Q: The target is a Chloroflexota protein annotated as coenzyme Q-binding protein COQ10 START domain-containing protein, and the binder is an antibody Fv.

Target sequence, possibly a single domain: MKTVEVTVDIKAPLDVVLREISEYTHPPILHKSVIKSVQVLEDKDNVSIALWRLKVLGFTRTAKQKQTVMPPDKMTNETIGGFARGTLESTFLYETDGGTKIVDRIEIRVPRWGKLLEIPVAWYTKRLTMGILLDHKRDLESRYS

Starting design: VH: QVQLVQSGAEVKKPGSSVKVSCKASGGSFRHYIISWVRQAPGQGLEWMGSILPTKDGTNYAQKFQGRVTITADESTSTAYMELSSLRSEDTAVYYCAREFDFSLPHWGQGTLVTVSS VL: DIQMTQSPSSVSASVGDRVTITCRASQGVLFFLNWYQQKPGKAPKLLIYAVKKLQSGVPSRFSGSGSGTDFTLTISSLQPEDFATYYCQQSRYPSTFGQGTKVEIK

A model of the two together, with the target as the first chain:
Amino acid sequence: MKTVEVTVDIKAPLDVVLREISEYTHPPILHKSVIKSVQVLEDKDNVSIALWRLKVLGFTRTAKQKQTVMPPDKMTNETIGGFARGTLESTFLYETDGGTKIVDRIEIRVPRWGKLLEIPVAWYTKRLTMGILLDHKRDLESRYS
Amino acid sequence: QVQLVQSGAEVKKPGSSVKVSCKASGGSFRHYIISWVRQAPGQGLEWMGSILPTKDGTNYAQKFQGRVTITADESTSTAYMELSSLRSEDTAVYYCAREFDFSLPHWGQGTLVTVSS
Amino acid sequence: DIQMTQSPSSVSASVGDRVTITCRASQGVLFFLNWYQQKPGKAPKLLIYAVKKLQSGVPSRFSGSGSGTDFTLTISSLQPEDFATYYCQQSRYPSTFGQGTKVEIK
């Protein structure tokens, strides 16, 4: 198991950032290069289960994710089925003088037969996650600047 | 201050198309999410779709998928909504609105589209 | 699609009355619930966003509450300018509106 961490500072209030990252309307709009679609299966008590169709190296992959939103400042996404099953993403928000800091921590599971792929997978995951967070940064800062 | 000015009222025949424009001012249009919402006479509000111009990213209500096309022109700060294969039940006021923080604080004046034979 | 159901469909009230409008989502919408006021011939006006946040320029007699699937708009003391139709909207998913609640003079 390998952990990847990405940190981004966003010039927007903490509660605004939490709303931006915990919704199911904008991902195909805002992250068009990565996210093809999302279909929510269940949503109750701050916990939702959704099917994500992702563009990975030119192919569409489906992942079933369980999202838990823990206001005011935390969210988790656990891949419980399909592509990248066993991946746990923990997102933490911290107030700063100029806005909000996002710390996104991703625990990656690679099958033991693919252990040599752990480094390339971690690099790809970090790059992908940073791209998604920078999309949010750009979007929010264009609206709160 | 964000302002949205829409094109004028139109009368259309069934089976035709209509294209309503929404010109934005007072901000950075390329980063606005523009939503289209319609309201039939005496009825409630119905979201049709949204666009983010800088990404050319669109999302459409399932009801209108295949009939609606939403576009944007950054050079003129104008969003467009085109609805094809018009029916009499498409008679409505069509609004554009700027989405901010997952709500619609800024609305155009509305465009009445009447579909009659 | 997420169905948003408002109750009541209409309410007759007098100036000074407390008016409560409810909105129920067919599944959880978290904190993505907004309220709008619409007068005849006008575009809707945003009142409340993120369940309970008051839009700039909206009087404090308007308040929002609720969580998950059940939400409430309250007008604490109805004024003459508050006779209008009110809509809830969810924005956690591709957006849907409630069918509206008309607040009429008694």

How does the antibody sit on it?

A: All structures and binding outcomes here are computed, with none measured. Numbering is sequential along each chain; H: and L: mark the antibody's heavy and light chains, and unprefixed residues are the target's.

At the center, H:Phe102 lies against Arg19, Glu20, Glu23 and His26. L:Phe31 and L:Phe32 also flank Arg19, which forms a salt bridge with H:Asp101. L:Arg92 and L:Tyr93 hold the loop around Tyr24 and reach Asp43 on a strand, while the heavy chain extends to helical residues Ile29, Asp135 and Arg143. This design is the initial baseline.

Q: In round 1, which direction does binding move with H: histidine 31 to asparagine?

A: Nowhere; predicted binding stays flat, and the baseline stands. Both side chains rest against Ser142 from CDR-H1, and H:Tyr32 gains a contact with Arg143. The histidine ring appears dispensable.

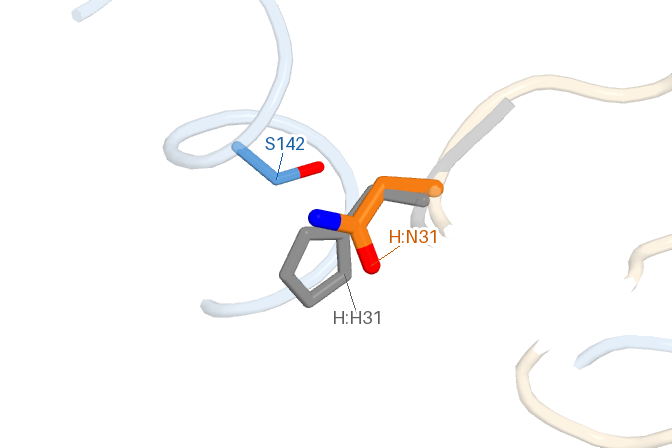
H: histidine 31 to asparagine beside Ser142, with the old side chain gray, the new one orange and the target blue. The close-ups each come from a single predicted structure, whose polar contacts are dashed; only those that persist from model to model count as bonds in the text.

Q: Round 2 pairs H: isoleucine 33 to serine with H: threonine 58 to alanine. Briefly, what does that do to binding?

A: It erodes predicted binding severely. In the baseline, H:Ile33 leans on His26 and H:Thr58 only grazes Ile29. The variant cannot be placed reliably on the target. A small polar serine may leave His26 without hydrophobic support, but either change could be responsible.

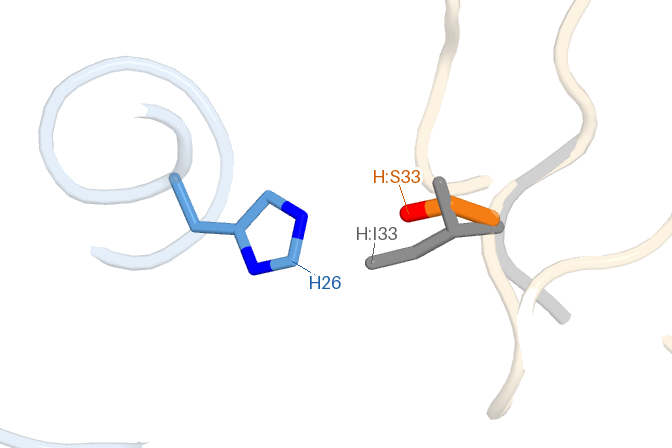
H: isoleucine 33 to serine near His26, with the variant superimposed on the baseline's pose.

Q: Would you keep or drop round 3, H: leucine 52 to glutamate with L: serine 91 to glycine?

A: Drop it; predicted binding suffers. H:Glu52 retains leucine's contact with Ile29 and pairs with Arg143, but sits near the similarly charged Asp139. H:Lys55 switches from Asp135 to Asp139, and H:Ile33 leaves His26. L:Gly91 lacks serine's backbone hydrogen bond to Thr25. The new salt bridges apparently fail to repay these disturbances.

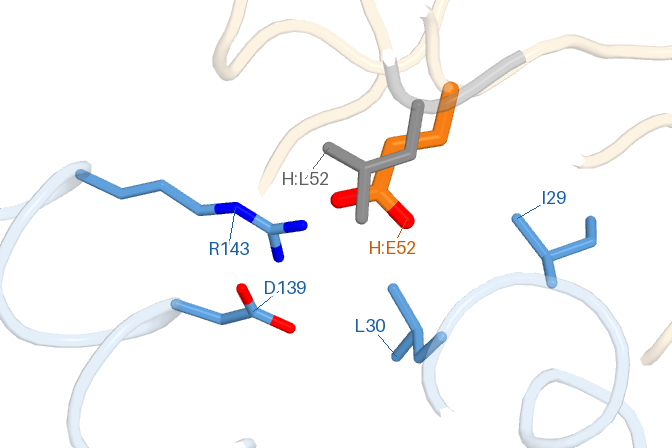
H: leucine 52 to glutamate among Ile29, Leu30, Asp139 and Arg143.

Q: Is binding preserved, improved or reduced in round 4, H: glycine 57 to isoleucine?

A: Greatly reduced, in the prediction. H:Gly57 in CDR-H2 just brushes Ile29 and Lys32, and the variant has no dependable bound arrangement. A branched side chain may not fit, or the loop may need backbone angles that glycine adopts most easily.

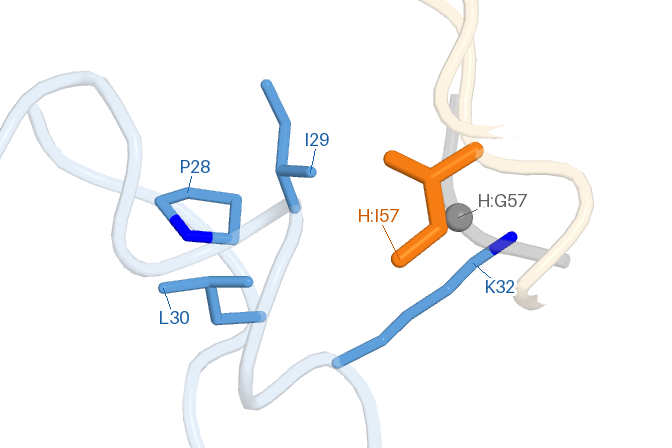
H: glycine 57 to isoleucine near Pro28, Ile29, Leu30 and Lys32.

Q: Round 5 brings H: serine 50 to glycine and L: phenylalanine 32 to leucine. Which way does binding go?

A: Steeply downward, as modelled, with no trustworthy placement on the target. H:Ser50 hardly reaches Ile29, whereas L:Phe32 spreads across Arg19, Ser22 and Glu23. Losing that flat ring is a plausible cause, though the glycine could also loosen the heavy chain.

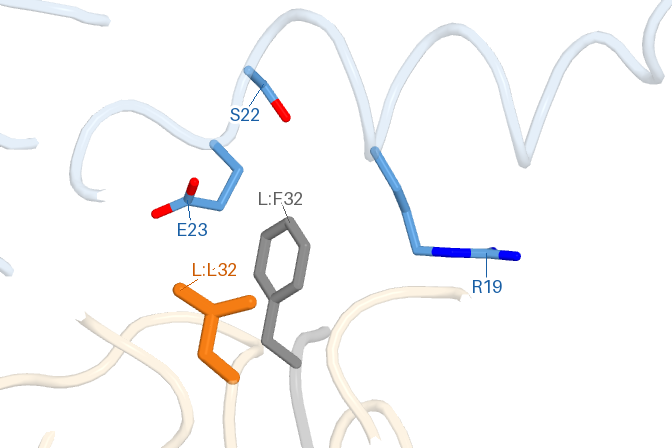
L: phenylalanine 32 to leucine beside Arg19, Ser22 and Glu23.

Q: Explain how round 6, H: isoleucine 33 to serine with H: phenylalanine 100 to glycine, affects binding.

A: It weakens predicted binding drastically. The changes strip away side chains that cover His26 and, from CDR-H3, Arg143 and Tyr144. How the variant would sit is uncertain. H:Ser33 recurs from round 2, which casts suspicion on it without isolating it.

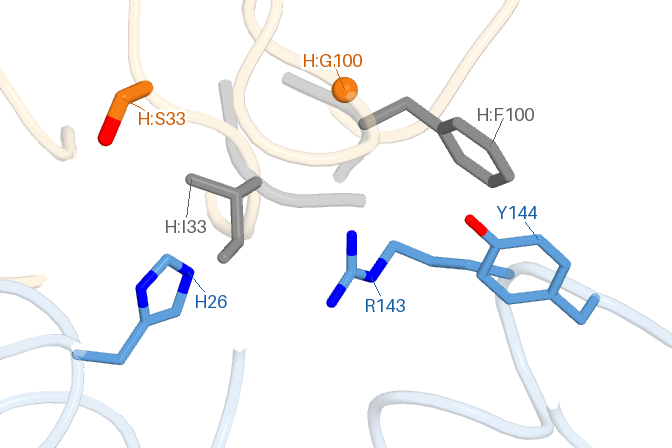
H: phenylalanine 100 to glycine and H: isoleucine 33 to serine, with His26, Arg143 and Tyr144.

Q: Round 7 is L: leucine 30 to isoleucine plus L: phenylalanine 32 to tyrosine. Keep or drop?

A: Drop it; computed binding suffers badly. L:Ile30 still meets Asn46 and Val69, and L:Tyr32 keeps the ring's contacts while adding hydrogen bonds to the backbone of Arg19 and Ser22. However, L:Gly28 loses its backbone hydrogen bond with Asp43. CDR-L1 may be shifting to accommodate the new shapes, though the contacts hardly explain so large a fall.

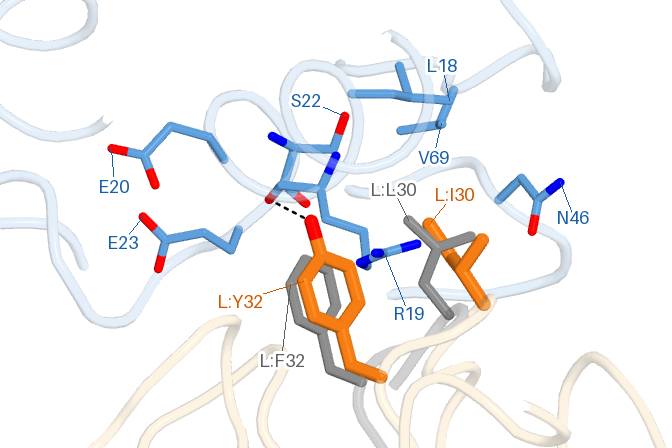
L: phenylalanine 32 to tyrosine and L: leucine 30 to isoleucine, with Arg19, Ser22, Glu23, Asn46 and Val69.

Q: Does round 8, H: arginine 98 to methionine, preserve, improve or reduce binding?

A: It preserves predicted binding, and the baseline stays. H:Arg98 only skims Arg143, and methionine makes no lasting target contact, while H:Tyr32 settles against Arg143. The charge here seems to matter little.

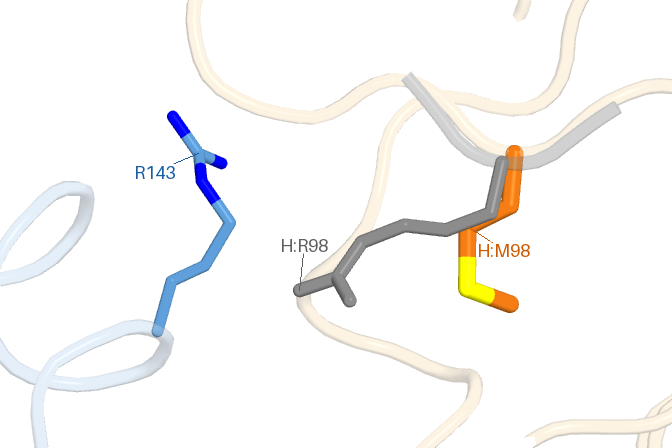
H: arginine 98 to methionine near Arg143.

Q: Where does binding move in round 9, with H: lysine 55 to tyrosine and L: proline 94 to leucine?

A: Upward, by prediction, and this becomes the baseline. H:Lys55 pairs with Asp135 but lies near the positive Arg138; tyrosine exchanges both interactions for packing against Leu30. L:Pro94 lightly touches Tyr24 and Thr25, while leucine has no consistent contact in this model. L:Phe32 loses Ser22, and L:Tyr93 loses hydrogen bonds to Thr25 and Asp43. The gain could reflect the new packing or a CDR-L3 freed from proline's constraint; this round cannot separate them.

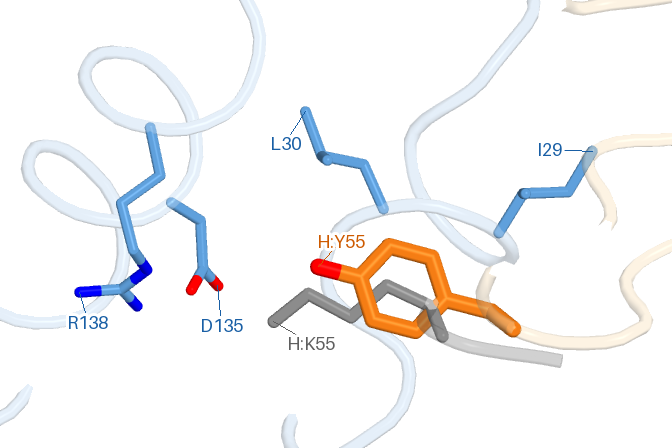
H: lysine 55 to tyrosine among Ile29, Leu30, Asp135 and Arg138.

Q: What does round 10, H: tyrosine 32 to phenylalanine, do to binding?

A: It leaves predicted binding as is, and is not carried forward. Neither ring engages the target steadily here, so removing the hydroxyl probably costs nothing at the interface.

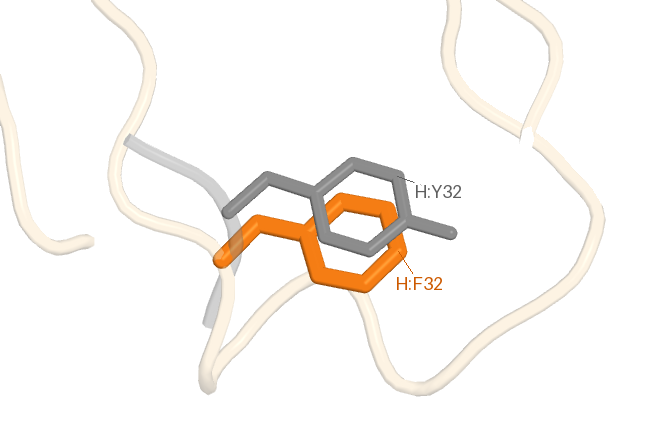
H: tyrosine 32 to phenylalanine, with no target residue close enough to draw.

Q: Would you keep round 11, H: phenylalanine 100 to serine with L: phenylalanine 32 to tryptophan?

A: Drop it; modelled binding is far weaker. H:Ser100 gives up the packing against Arg143 and Tyr144, retaining only a glancing touch on Arg143. L:Trp32 keeps Arg19 and Glu23 and adds Ser22. The larger ring may fit poorly despite that reach, but its effect is entangled with the serine's.

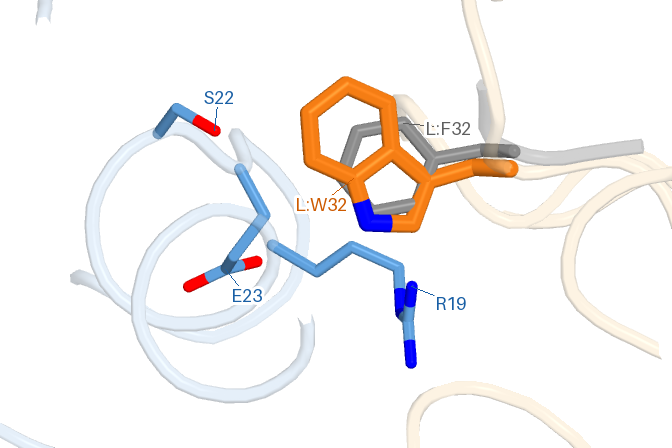
L: phenylalanine 32 to tryptophan beside Arg19, Ser22 and Glu23.

Q: Round 12 combines L: lysine 53 to arginine and L: arginine 92 to lysine. Is binding preserved, improved or reduced?

A: Reduced, according to the prediction. L:Arg53 keeps the salt bridge to Asp15 but approaches the positive Arg19. L:Lys92 still holds Asp43 and Tyr24, yet loses arginine's hydrogen bonds to Ser22, Thr25, Ser48 and Gln67. His26 also parts from H:Ile33 and H:Glu99. A likely contributor is that lysine's amine supplies the charge but cannot reproduce the hydrogen-bond network of arginine's broad guanidinium group.

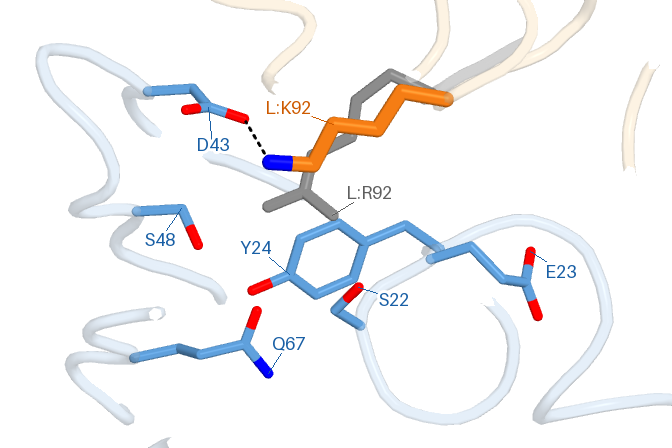
L: arginine 92 to lysine among Ser22, Tyr24, Asp43, Ser48 and Gln67.

Q: Which direction does binding take in round 13, H: phenylalanine 100 to valine with L: serine 91 to threonine?

A: Neither; predicted binding holds level, so the baseline remains. L:Thr91 keeps serine's backbone hydrogen bond to Thr25. H:Val100 leaves Tyr144 and scarcely reaches Arg143, suggesting that phenylalanine's packing there is worth less than it looks.

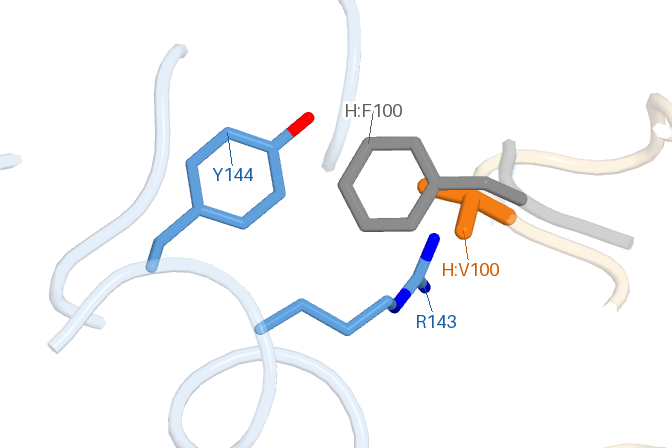
H: phenylalanine 100 to valine near Arg143 and Tyr144.

Q: How does round 14, L: leucine 30 to tyrosine, alter binding?

A: It erodes computed binding sharply. Tyrosine keeps leucine's contacts with Asn46 and Val69 and extends to Pro71, and H:Glu99 gains packing against His26. But L:Phe31 loses Val69, so the bulky ring may be displacing its neighbor in a closely fitted loop.

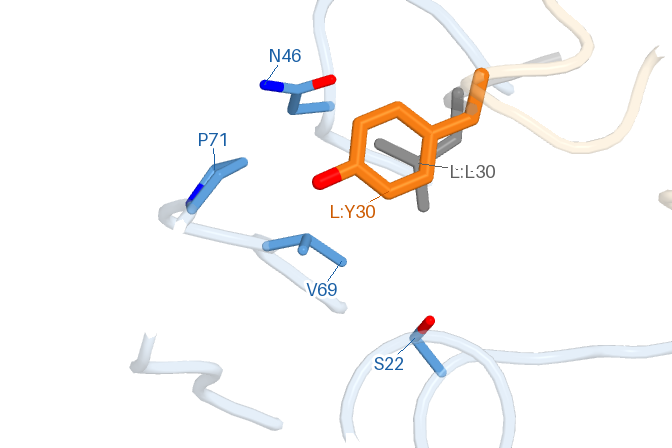
L: leucine 30 to tyrosine among Ser22, Asn46, Val69 and Pro71.

Q: Round 15 is H: tyrosine 55 to lysine, restoring the starting residue. Keep it or drop it?

A: Keep it; predicted binding improves, making this the baseline. Packing against Leu30 gives way to the Asp135 salt bridge, despite nearby Arg138. H:Asp56 gains a salt bridge with Lys32, H:Asn59 meets Thr25 and L:Gln27 meets Asp43, although H:Leu52 leaves Ile29. Since lysine beats tyrosine in this direct comparison, the gain in round 9 points to L:Leu94.

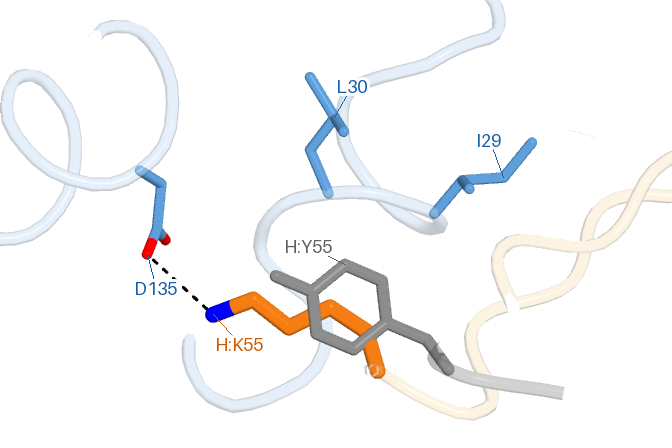
H: tyrosine 55 to lysine near Ile29, Leu30 and Asp135.

Q: Following round 16, L: serine 91 to phenylalanine, is binding preserved, improved or reduced?

A: Preserved, as modelled, and serine stays. In this baseline L:Ser91 merely brushes Glu23, and phenylalanine does likewise. There seems to be room for bulk but little reward for it.

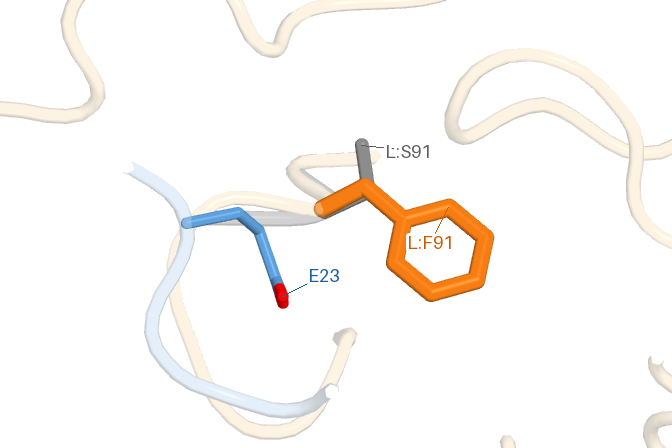
L: serine 91 to phenylalanine beside Glu23.

Q: In round 17, which way does H: phenylalanine 100 to proline move binding?

A: Nowhere; predicted binding is about the same, and the baseline stands. Ring packing against Arg143 and Tyr144 is replaced by a backbone hydrogen bond to Arg143. H:Tyr32 picks up Arg143, H:Ile33 meets Ile29 and H:Lys55 bonds to Leu30's backbone, while H:Asp56 loses its salt bridge with Lys32. These exchanges may roughly cancel.

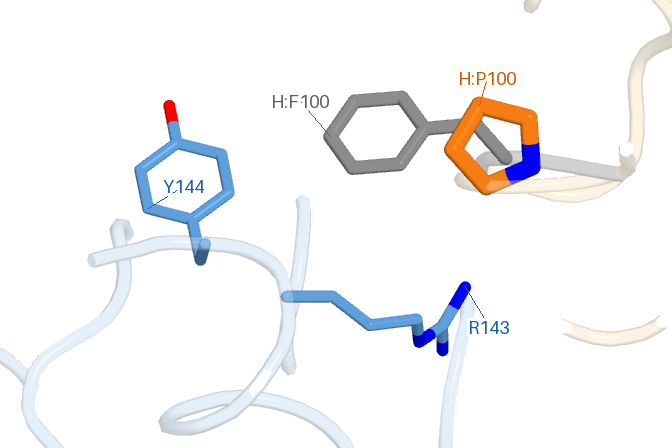
H: phenylalanine 100 to proline near Arg143 and Tyr144.

Q: Which design comes out best overall?

A: The baseline from round 15: VH: QVQLVQSGAEVKKPGSSVKVSCKASGGSFRHYIISWVRQAPGQGLEWMGSILPTKDGTNYAQKFQGRVTITADESTSTAYMELSSLRSEDTAVYYCAREFDFSLPHWGQGTLVTVSS VL: DIQMTQSPSSVSASVGDRVTITCRASQGVLFFLNWYQQKPGKAPKLLIYAVKKLQSGVPSRFSGSGSGTDFTLTISSLQPEDFATYYCQQSRYLSTFGQGTKVEIK

It is predicted to bind far better than the start, with a confidently modelled interface, yet differs only by L: proline 94 to leucine. In this complex, L:Leu94 makes a backbone hydrogen bond to Thr25, framework residue H:Trp47 rests against Thr25, and L:Tyr93 reaches Val38 and Gln39. Replacing proline frees a backbone amide and relaxes the loop's geometry, which may matter more than the leucine side chain, though no other replacement tests that idea.

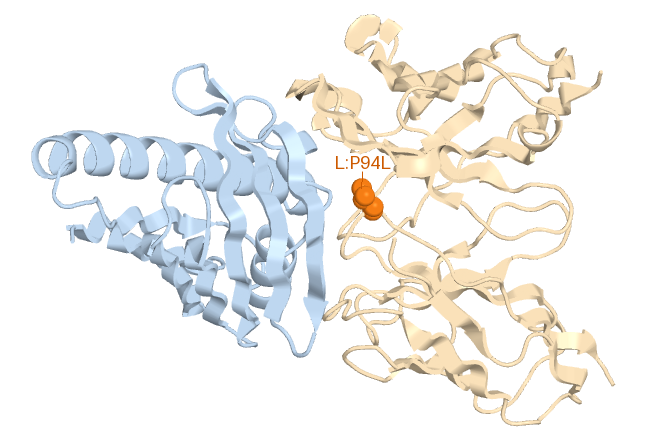
The whole final complex, with the target pale blue, the antibody pale orange and L:Leu94 as orange spheres.

Q: What does this target want from a binder?

A: The predictions favor a close light-chain fit around Arg19 through Thr25 and Asp43. That means leucine over proline at L:94, leucine over tyrosine at L:30, and probably phenylalanine at L:32 and a hydrogen-bonding arginine at L:92, though evidence for those last two comes from paired changes.

On the heavy chain, they favor lysine at H:55 facing Asp135, glycine at H:57 and, less certainly, hydrophobic side chains at H:33 and H:52 near His26 and Ile29. H:Glu99, H:Asp101, H:Phe102 and L:Phe31 supply acidic and aromatic partners for His26 and Arg19, but their importance is untested. H:31, H:32, H:98, H:100 and L:91 accept some substitutions without predicted gain.

The predictions argue against bulk at H:57 or L:30, and suggest avoiding negative charge at H:52 or any reshaping of the L:Phe32 ring, even when the replacement adds contacts.